Fitting an antibody to a charged and polar face of a PadR regulator

The chemical problem at this site is that acids, bases and amides lie close together among exposed nonpolar side chains. A charge that suits one target residue may repel its neighbor, and a polar group that is covered needs a partner to replace the water it loses. The target is a PadR family transcriptional regulator from a Hydrogenedentes bacterium, and the binder is an antibody Fv. Every structure and outcome here is computed, and none is measured.

Target sequence: MNDPDTFNIDNWSTQLRKGLVEFCILNMLSQQELYGYDLVKRLTAQPGLAIADGSVYPLLSRMRKVGLVVTRLEESPNGPARKYYALTPEGRRCWAMMNAHWDELARGIESLRGNGTQPGAGP

Starting Fv: VH: QVQLVESGGGVVQPGRSLRLSCAASGFTISDYSMHWVRQAPGKGLEWVAVIWYIGDRKYYADSVKGRFTISRDNSKNTLYLQMNSLRAEDTAVYYCAREARLSYYNYLGLDIWGQGTMVTVSS VL: DIQMTQSPSTLSASVGDRVTITCRASQSIYYLLAWYQQKPGKAPKLLIYKASTLQSGVPLRFSGSGSGTEFTLTISSLQPDDFATYYCQQLVLEYTFGQGTKVEIK

Predicted structure:
């Protein structure tokens, strides 16, 4: 039962994770193609992120539709073809911008979490 | 033996057009991102354009956008640069170059270069 | 776009010297940086990719280091064949080159 006067760590964590899955995908693809199964498996196995398998494929489909990623089929000698994801140059622009914003955000948050960081000591 | 050979350079008047060719041998051009890089006499290297290894995606430096078109003919294993509305500042040696790939890793620099073809734009 | 700034523009050195060339990016490019060597009248030659990985056939006296915005190319003991111009290139956006560093005989 959710008591409005009681802190709920799961709700806070859910709000914190909104928007981060796309950012993680961009970072995983920044220098290599990844087989879609391996991408989803590695992403959902990350401790602390609690990402469900079912939430990743719809996001990949949306990222492909808007031109951030493309797919390439690679034939397998004795199995079904594998779908590899690659970050487009447009996706790399988003990746670079998101990381710059993340770095600024993380620096600001860490300054407020710090030990009363003196002027000129941080980020 | 992997090789790139440029051709089609020459002396032209401002406002005119030229088409450069780059014949590839020892590898399949469609498997790689292919680049044009130029170097004005006595100056440094300037990236011009890329045709990406997946699909028809093409990207240009701001200095040439709208005037130059990169393309390839996979049946001839040949890269092209169509240069329209030429200006004096386009005077340079033009190199074609292959972007290296290793397994599924990309963005590994330009590992194979042609010897270049000179373009001179003067009145 | 991402600006790449090399220093110095010109460097005089003797055979056997340790040479260090610096490349700075206007924003983080992580480790997506390549180094090239160019001799007069010739095409550039790839030396290093991913900031620190030597291209096949490149002498071990060449090394690269750095990540983020600051990178170095080091030649541990300069040889006669190493007198050339060196360029860095970022491979994140628009594939920008640095302006070059000419290494000359002192």
């Amino acid at each position: 039962m959710n008591d409005p006067d009681t802190f709920n760590i799961d709700n806070w964590s859910t709000q914190l994770r909104k928007g981060l899955v796309e950012f993680c995908i961009l970072n995983m693809l920044s220098q290599q193609e990844l087989y879609g199964y391996d991408l989803v498996k590695r992403l959902t196995a990350q401790p602390g992120l609690a990402i469900a398998d079912g939430s990743v494929y719809p996001l990949l489909s949306r990222m492909r539709k808007v031109g951030l990623v493309v797919t390439r089929l690679e034939e397998s000698p004795n199995g079904p073809a594998r779908k590899y994801y690659a970050l487009t140059p447009e996706g790399r622009r988003c990746w670079a911008m998101m990381n710059a914003h993340w770095d600024e955000l993380a620096r600001g948050i860490e300054s407020l979490r710090g030990n009363g960081t003196q002027p000129g000591a941080g980020p | 033996q992997v090789q790139l050979v440029e051709s089609g350079g020459g002396v032209v008047q401002p406002g005119r057009s030229l088409r450069l060719s780059c014949a590839a041998s020892g590898f399949t051009i469609s498997d790689y991102s292919m680049h044009w890089v130029r170097q004005a006499p006595g100056k440094g290297l300037e990236w011009v354009a890329v045709i990406w290894y997946i699909g028809d995606r093409k990207y240009y430096a701001d200095s040439v956008k709208g005037r130059f078109t990169i393309s390839r003919d996979n049946s001839k294993n040949t890269l092209y640069l169509q240069m329209n509305s030429l200006r004096a500042e386009d005077t340079a040696v033009y190199y074609c170059a292959r972007e290296a790939r290793l397994s599924y890793y990309n963005y590994l620099g330009l590992d194979i270069w042609g010897q270049g073809t000179m373009v001179t734009v003067s009145s | 776009d991402i600006q790449m700034t090399q220093s110095p523009s010109t460097l005089s050195a003797s055979v056997g010297d340790r040479v260090t060339i610096t490349c700075r990016a206007s924003q983080s490019i992580y480790y997506l940086l390549a180094w090239y060597q160019q001799k007069p009248g010739k095409a550039p030659k790839l030396l290093i990719y991913k900031a620190s990985t030597l291209q096949s056939g490149v002498p071990l006296r060449f090394s690269g280091s750095g990540s983020g915005t600051e990178f170095t190319l080091t030649i541990s003991s300069l040889q006669p064949d190493d007198f050339a111009t060196y360029y860095c290139q970022q491979l994140v956006l628009e594939y920008t080159f640095g302006q070059g560093t000419k290494v000359e005989i002192k």

Numbering is sequential along each chain. Antibody residues are marked heavy or light, and unmarked residues belong to the target. In the starting model, the heavy chain meets a loop running from Q31 to E33, strand residues including V70, R72, E74 and Y84, and the turn into a helix at P89. The light chain follows that helix past R92 and W95 to N99. Each trial is compared with the template, the best design so far.

The first trial makes heavy W52V and heavy R101E, and predicted binding is much weaker. Heavy W52, in CDR-H2, covers V70, A86, L87, T88 and P89, while heavy R101, in CDR-H3, forms a salt bridge with E33. The variant has no reliable pose, so its contacts are unknown. Valine is probably too small for that patch, and glutamate would face another acid, but either edit could be responsible.

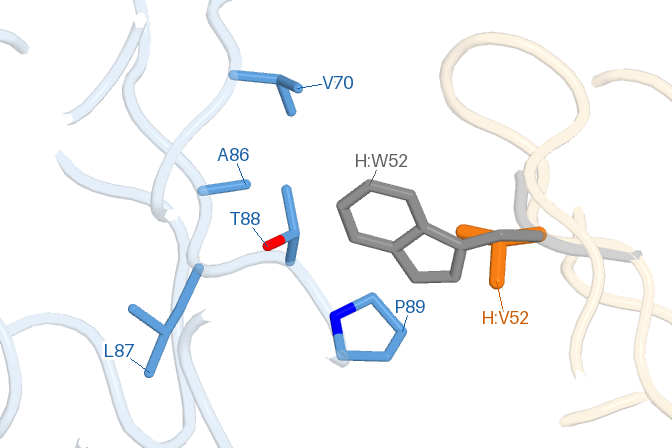
Heavy W52V, overlaid on the template's pose near V70, L87 and P89, with the old side chain gray, the new one orange and target residues blue. Throughout, dashed lines are the polar contacts of just the one model drawn; only those that persist from model to model count as bonds in the text.

Heavy Y53R with light K50Q is strongly disfavored by the calculation. Heavy Y53 lies against E33 and hydrogen-bonds to it, whereas light K50 only grazes Q31. Again the antibody cannot be placed with confidence. Arginine could in principle pair with E33, but it lacks the ring and would bring another positive charge near R72.

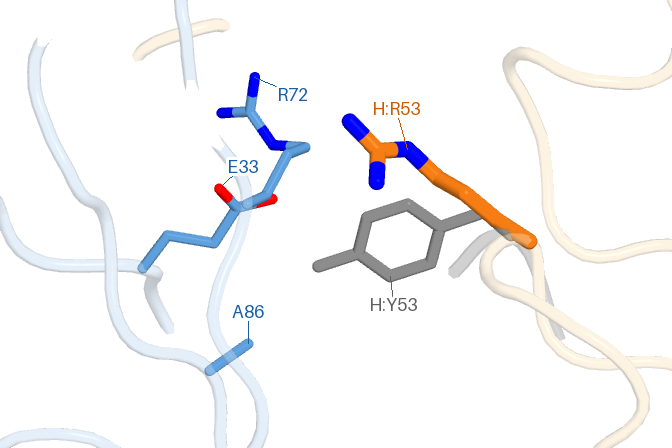
Heavy Y53R, overlaid on the template's pose beside E33, R72 and A86.

With heavy G55E and light Y30R, computed binding goes up. In CDR-L1, the arginine gives up the tyrosine's hydrogen bond to N99 but lies along W95, A96 and N99, where its long, positively charged side chain may suit the indole and the nearby acid D103. Heavy E55 brushes V70 and T71, where glycine made no lasting contact. Heavy Y107 also gains a hydrogen bond to R92. The edits' separate shares are unknown, and both enter the template.

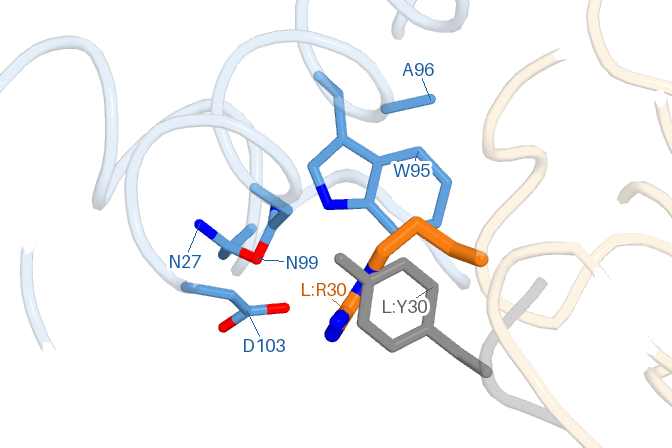
Light Y30R among N27, W95, A96, N99 and D103.

Next, heavy Y53Q and light L91I are predicted to impair binding severely, and no dependable pose emerges. Glutamine can hydrogen-bond, but cannot offer E33 the flat face of tyrosine. Light L91 bonds to R92 through its backbone, which a branched isoleucine might displace. Both explanations are conjecture.

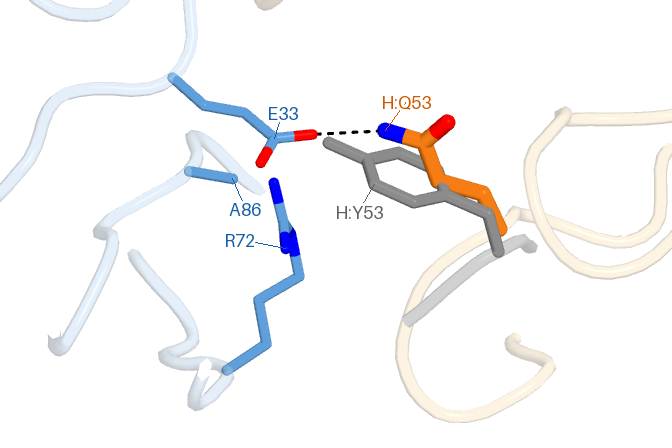
Heavy Y53Q with E33, R72 and A86.

The variant carrying heavy Y105Q and heavy N106L scores above the template. Heavy Q105 only skims Q31 and Q32, losing the tyrosine's close fit and its hydrogen bond to Q32. Heavy L106 keeps the backbone hydrogen bond to Q31 and adds contact with Q32 and E33, perhaps because leucine fits against the carbon stems of these polar residues. Farther away, light R30 forms a salt bridge with D103. Both edits are carried forward.

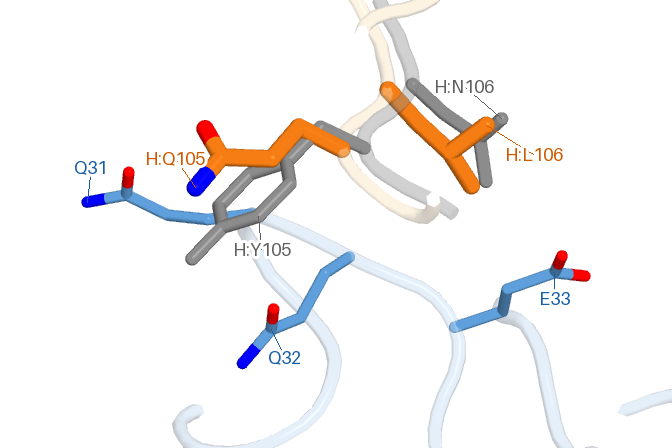
Heavy N106L and Y105Q beside Q31, Q32 and E33.

Heavy Y104S, together with the reversion light R30Y, sends computed binding sharply down. Heavy Y104 rests against E33, E74 and Y84 and hydrogen-bonds to E74, but serine retains only the backbone bond to E33. The restored light tyrosine loses A96 and the salt bridge with D103. Both chains give up contacts, and both losses may count.

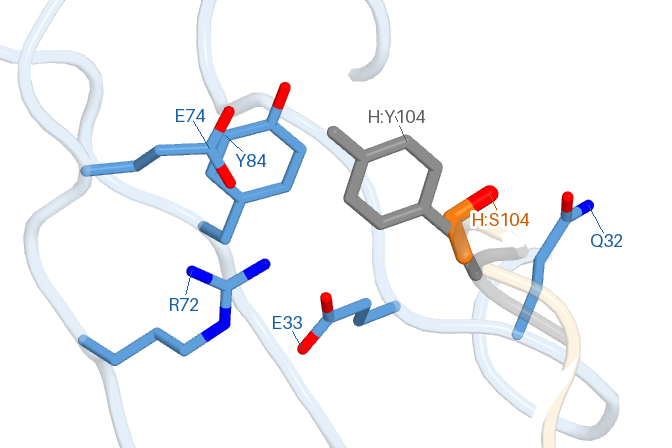
Heavy Y104S near E33, R72, E74 and Y84.

Heavy Y104R and light Y31F leave predicted binding about the same. The arginine keeps contact with E33 and Y84, hydrogen-bonds to Y84, and forms salt bridges with E33 and E74. Those gains may be offset by repulsion from R72. Light F31 still lies against Q31 and W95, without the hydroxyl that bonded to S30 and Q31. Neither edit is adopted here.

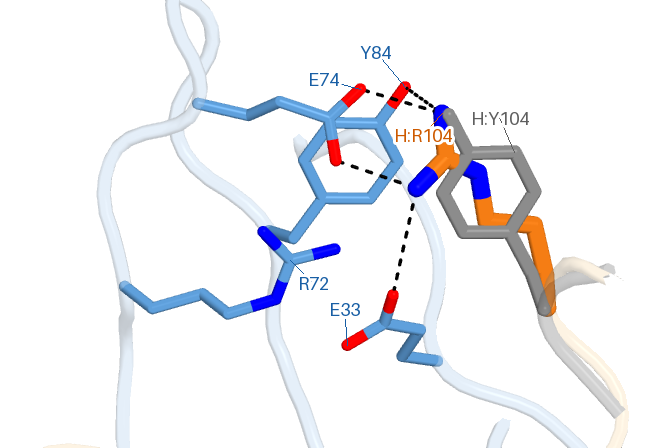
Heavy Y104R with E33, R72, E74 and Y84.

Predicted binding is weaker with heavy R101F and heavy Y107F. Heavy F101 touches E33 but cannot pair with its charge. Heavy F107 stays against S30 and R92 but loses the hydrogen bond to R92. Rings alone seem a poor substitute for these polar interactions, even though the repulsion between heavy R101 and R72 is gone.

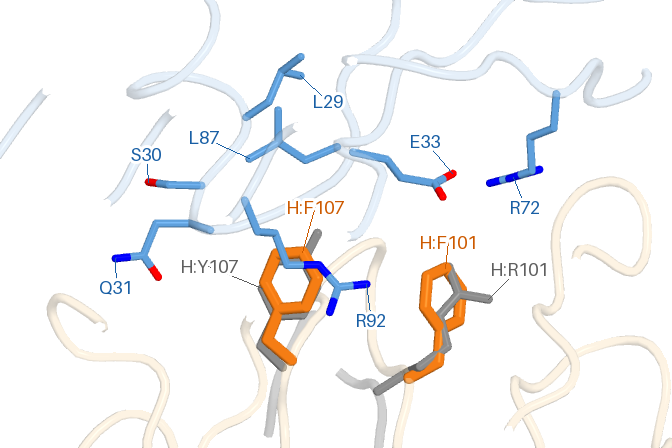
Heavy Y107F and R101F near S30, E33, R72 and R92.

Combining heavy I54T with heavy Y104R is disfavored by the calculation. The arginine makes the same contacts as before, and threonine still meets V70 and R72, although heavy Y53 loses its packing against E33. Since heavy Y104R was tolerated with a different partner, suspicion falls on the smaller, more polar threonine beside V70, but no variant tests it alone.

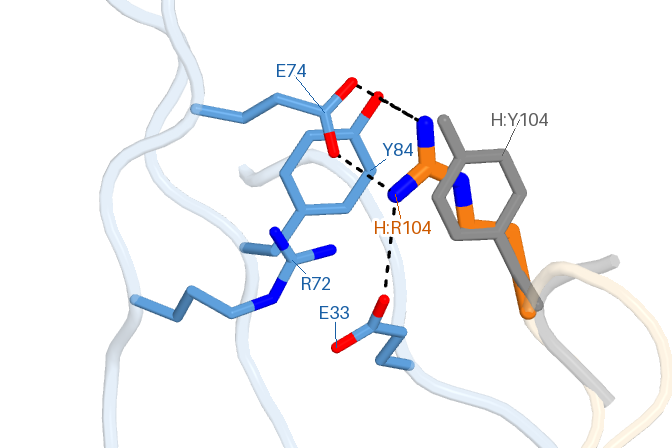
Heavy Y104R among E33, R72, E74 and Y84.

The pair heavy Y53S and light R30K scores far below the template. Serine makes no lasting contact, where the tyrosine reached E33 and R72. Lysine keeps the positive charge and touches W95 and N99, but misses A96 and D103. Every replacement of heavy Y53 has come with a large predicted loss, which suggests that its ring matters, though a second edit was always present.

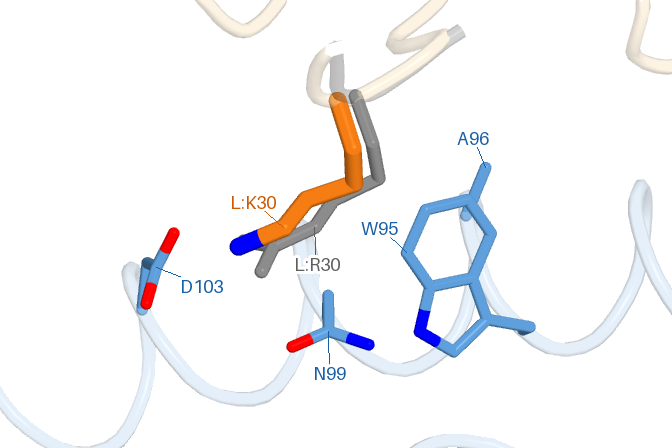
Light R30K beside W95, A96, N99 and D103.

Computed binding goes down with heavy Y59R and heavy Y107R. Heavy R59 trades contact with P89 for a salt bridge with E90. Heavy R107 no longer engages the target, whereas the tyrosine lay against S30 and R92 and hydrogen-bonded to the latter. A positive charge plausibly fits badly beside R92, and the new salt bridge does not rescue the design.

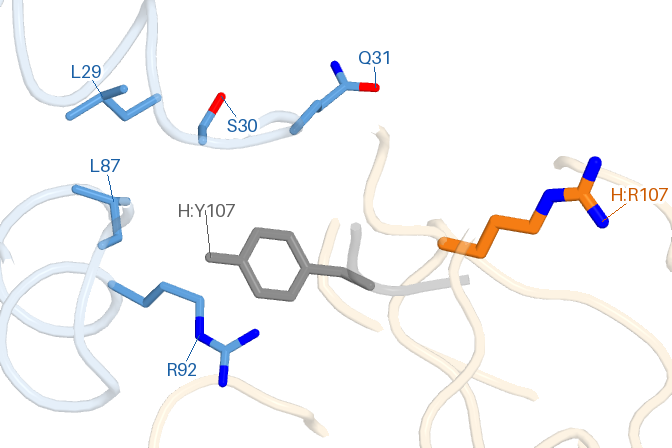
Heavy Y107R near S30, Q31, L87 and R92.

Heavy Y104G and light V92G are predicted to impair binding greatly. Heavy G104 keeps just the backbone bond to E33, leaving E74 and Y84. In CDR-L3, light G92 scarcely reaches R92, losing the valine's backbone hydrogen bond to it and its packing against R92 and R93. Glycines remove contact surface and probably loosen both loops.

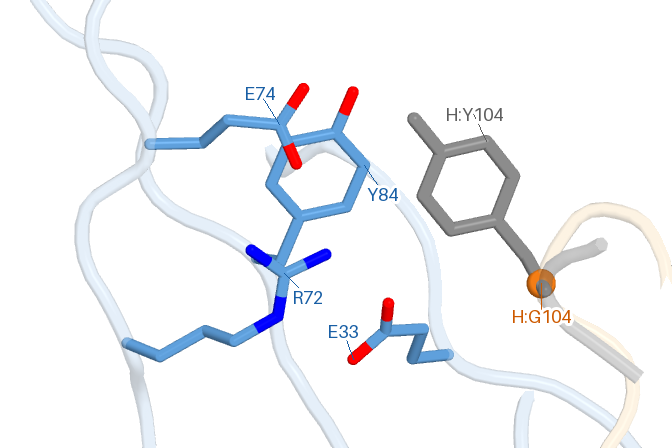
Heavy Y104G with E33, R72, E74 and Y84.

With heavy Y104P and heavy Y107L, predicted binding is weaker. Proline stays against E33 but reaches neither E74 nor Y84. Leucine makes none of the tyrosine's contacts with S30 and R92. Both replacements appear too short, and neither side chain can hydrogen-bond.

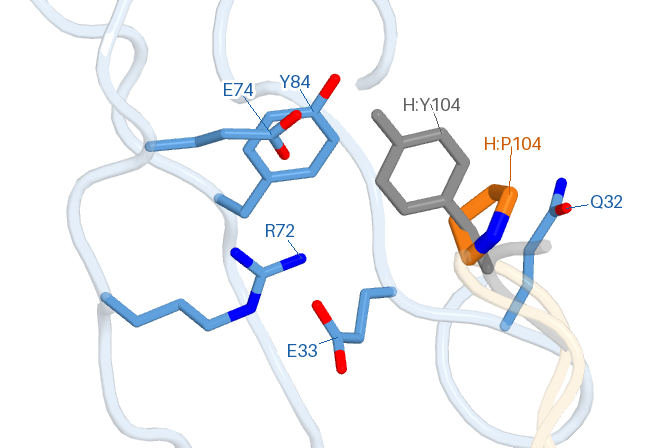
Heavy Y104P near E33, E74 and Y84.

Heavy R57P with heavy Y59I scores about level with the template and is not kept. The proline touches P89, whereas the arginine touched V70, and isoleucine preserves the tyrosine's contact with P89. This edge of CDR-H2 appears to accept compact nonpolar side chains.

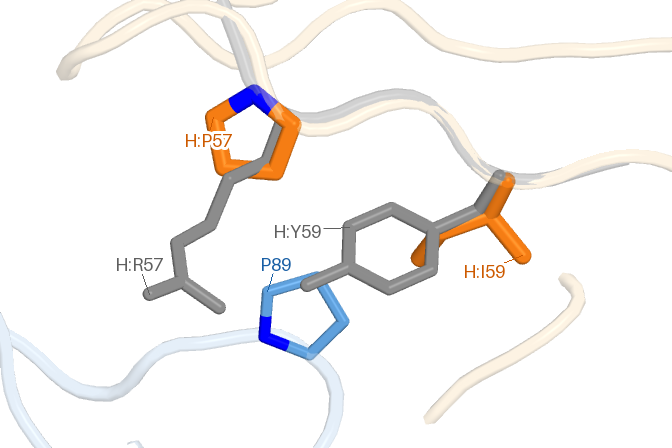
Heavy R57P and Y59I beside P89, with the template overlaid on the variant's pose.

Light Y31F and light L93R are predicted to improve binding. The phenylalanine again keeps contact with Q31 and W95 without the hydroxyl's hydrogen bonds. Light R93 retains the leucine's contact with P89 and adds a salt bridge with E90, although it also lies against the like-charged target R93. Because light Y31F brought no net gain alongside heavy Y104R, the arginine is the likelier source, but it is not tested alone. Both edits are kept.

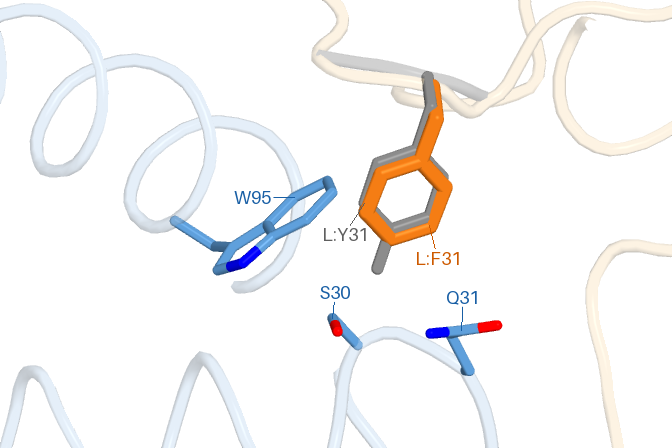
Light Y31F with S30, Q31 and W95.

This last template is the best design overall, with a confidently modelled interface and far stronger predicted binding than the start. It carries heavy G55E, Y105Q and N106L, and light Y30R, Y31F and L93R. In its model, heavy Q105 hydrogen-bonds to Q32, and light R30 lies along the helix without the D103 salt bridge.

Final Fv: VH: QVQLVESGGGVVQPGRSLRLSCAASGFTISDYSMHWVRQAPGKGLEWVAVIWYIEDRKYYADSVKGRFTISRDNSKNTLYLQMNSLRAEDTAVYYCAREARLSYQLYLGLDIWGQGTMVTVSS VL: DIQMTQSPSTLSASVGDRVTITCRASQSIRFLLAWYQQKPGKAPKLLIYKASTLQSGVPLRFSGSGSGTEFTLTISSLQPDDFATYYCQQLVREYTFGQGTKVEIK

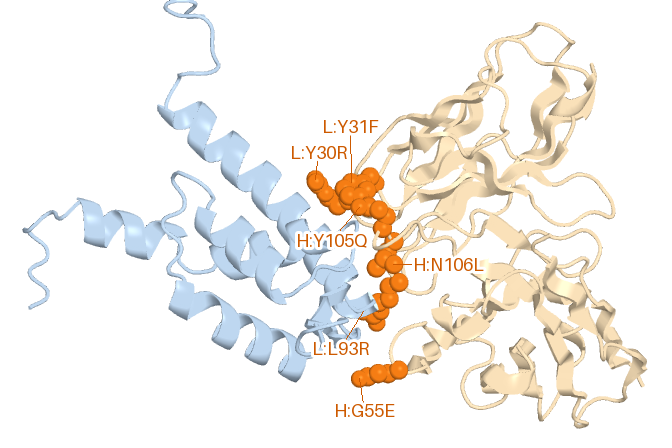
The final complex, with the target pale blue, the antibody pale orange and side chains that differ from the start as orange spheres.

With the caution that edits always came in pairs, the predictions favor a large aromatic at heavy 52 over V70 and P89, a nonpolar residue at heavy 54, and tyrosine at heavy 53 and arginine at heavy 101 to meet E33. Heavy 104 needs enough length to reach E74 and Y84, with tyrosine preferred and arginine sometimes tolerated. Heavy 107 favors tyrosine beside R92, and heavy 106 suits leucine against the target's loop, with glutamine at heavy 105. Along the helix, the predictions favor arginine at light 30 beside W95, a ring at light 31, the original leucine and valine at light 91 and 92, whose backbones bond to R92, and arginine at light 93 near E90. Heavy 57 and 59 look permissive. The changes to avoid are those that shrink the central aromatics, take polar partners from E33 and R92, or put glycine where a side chain meets the target.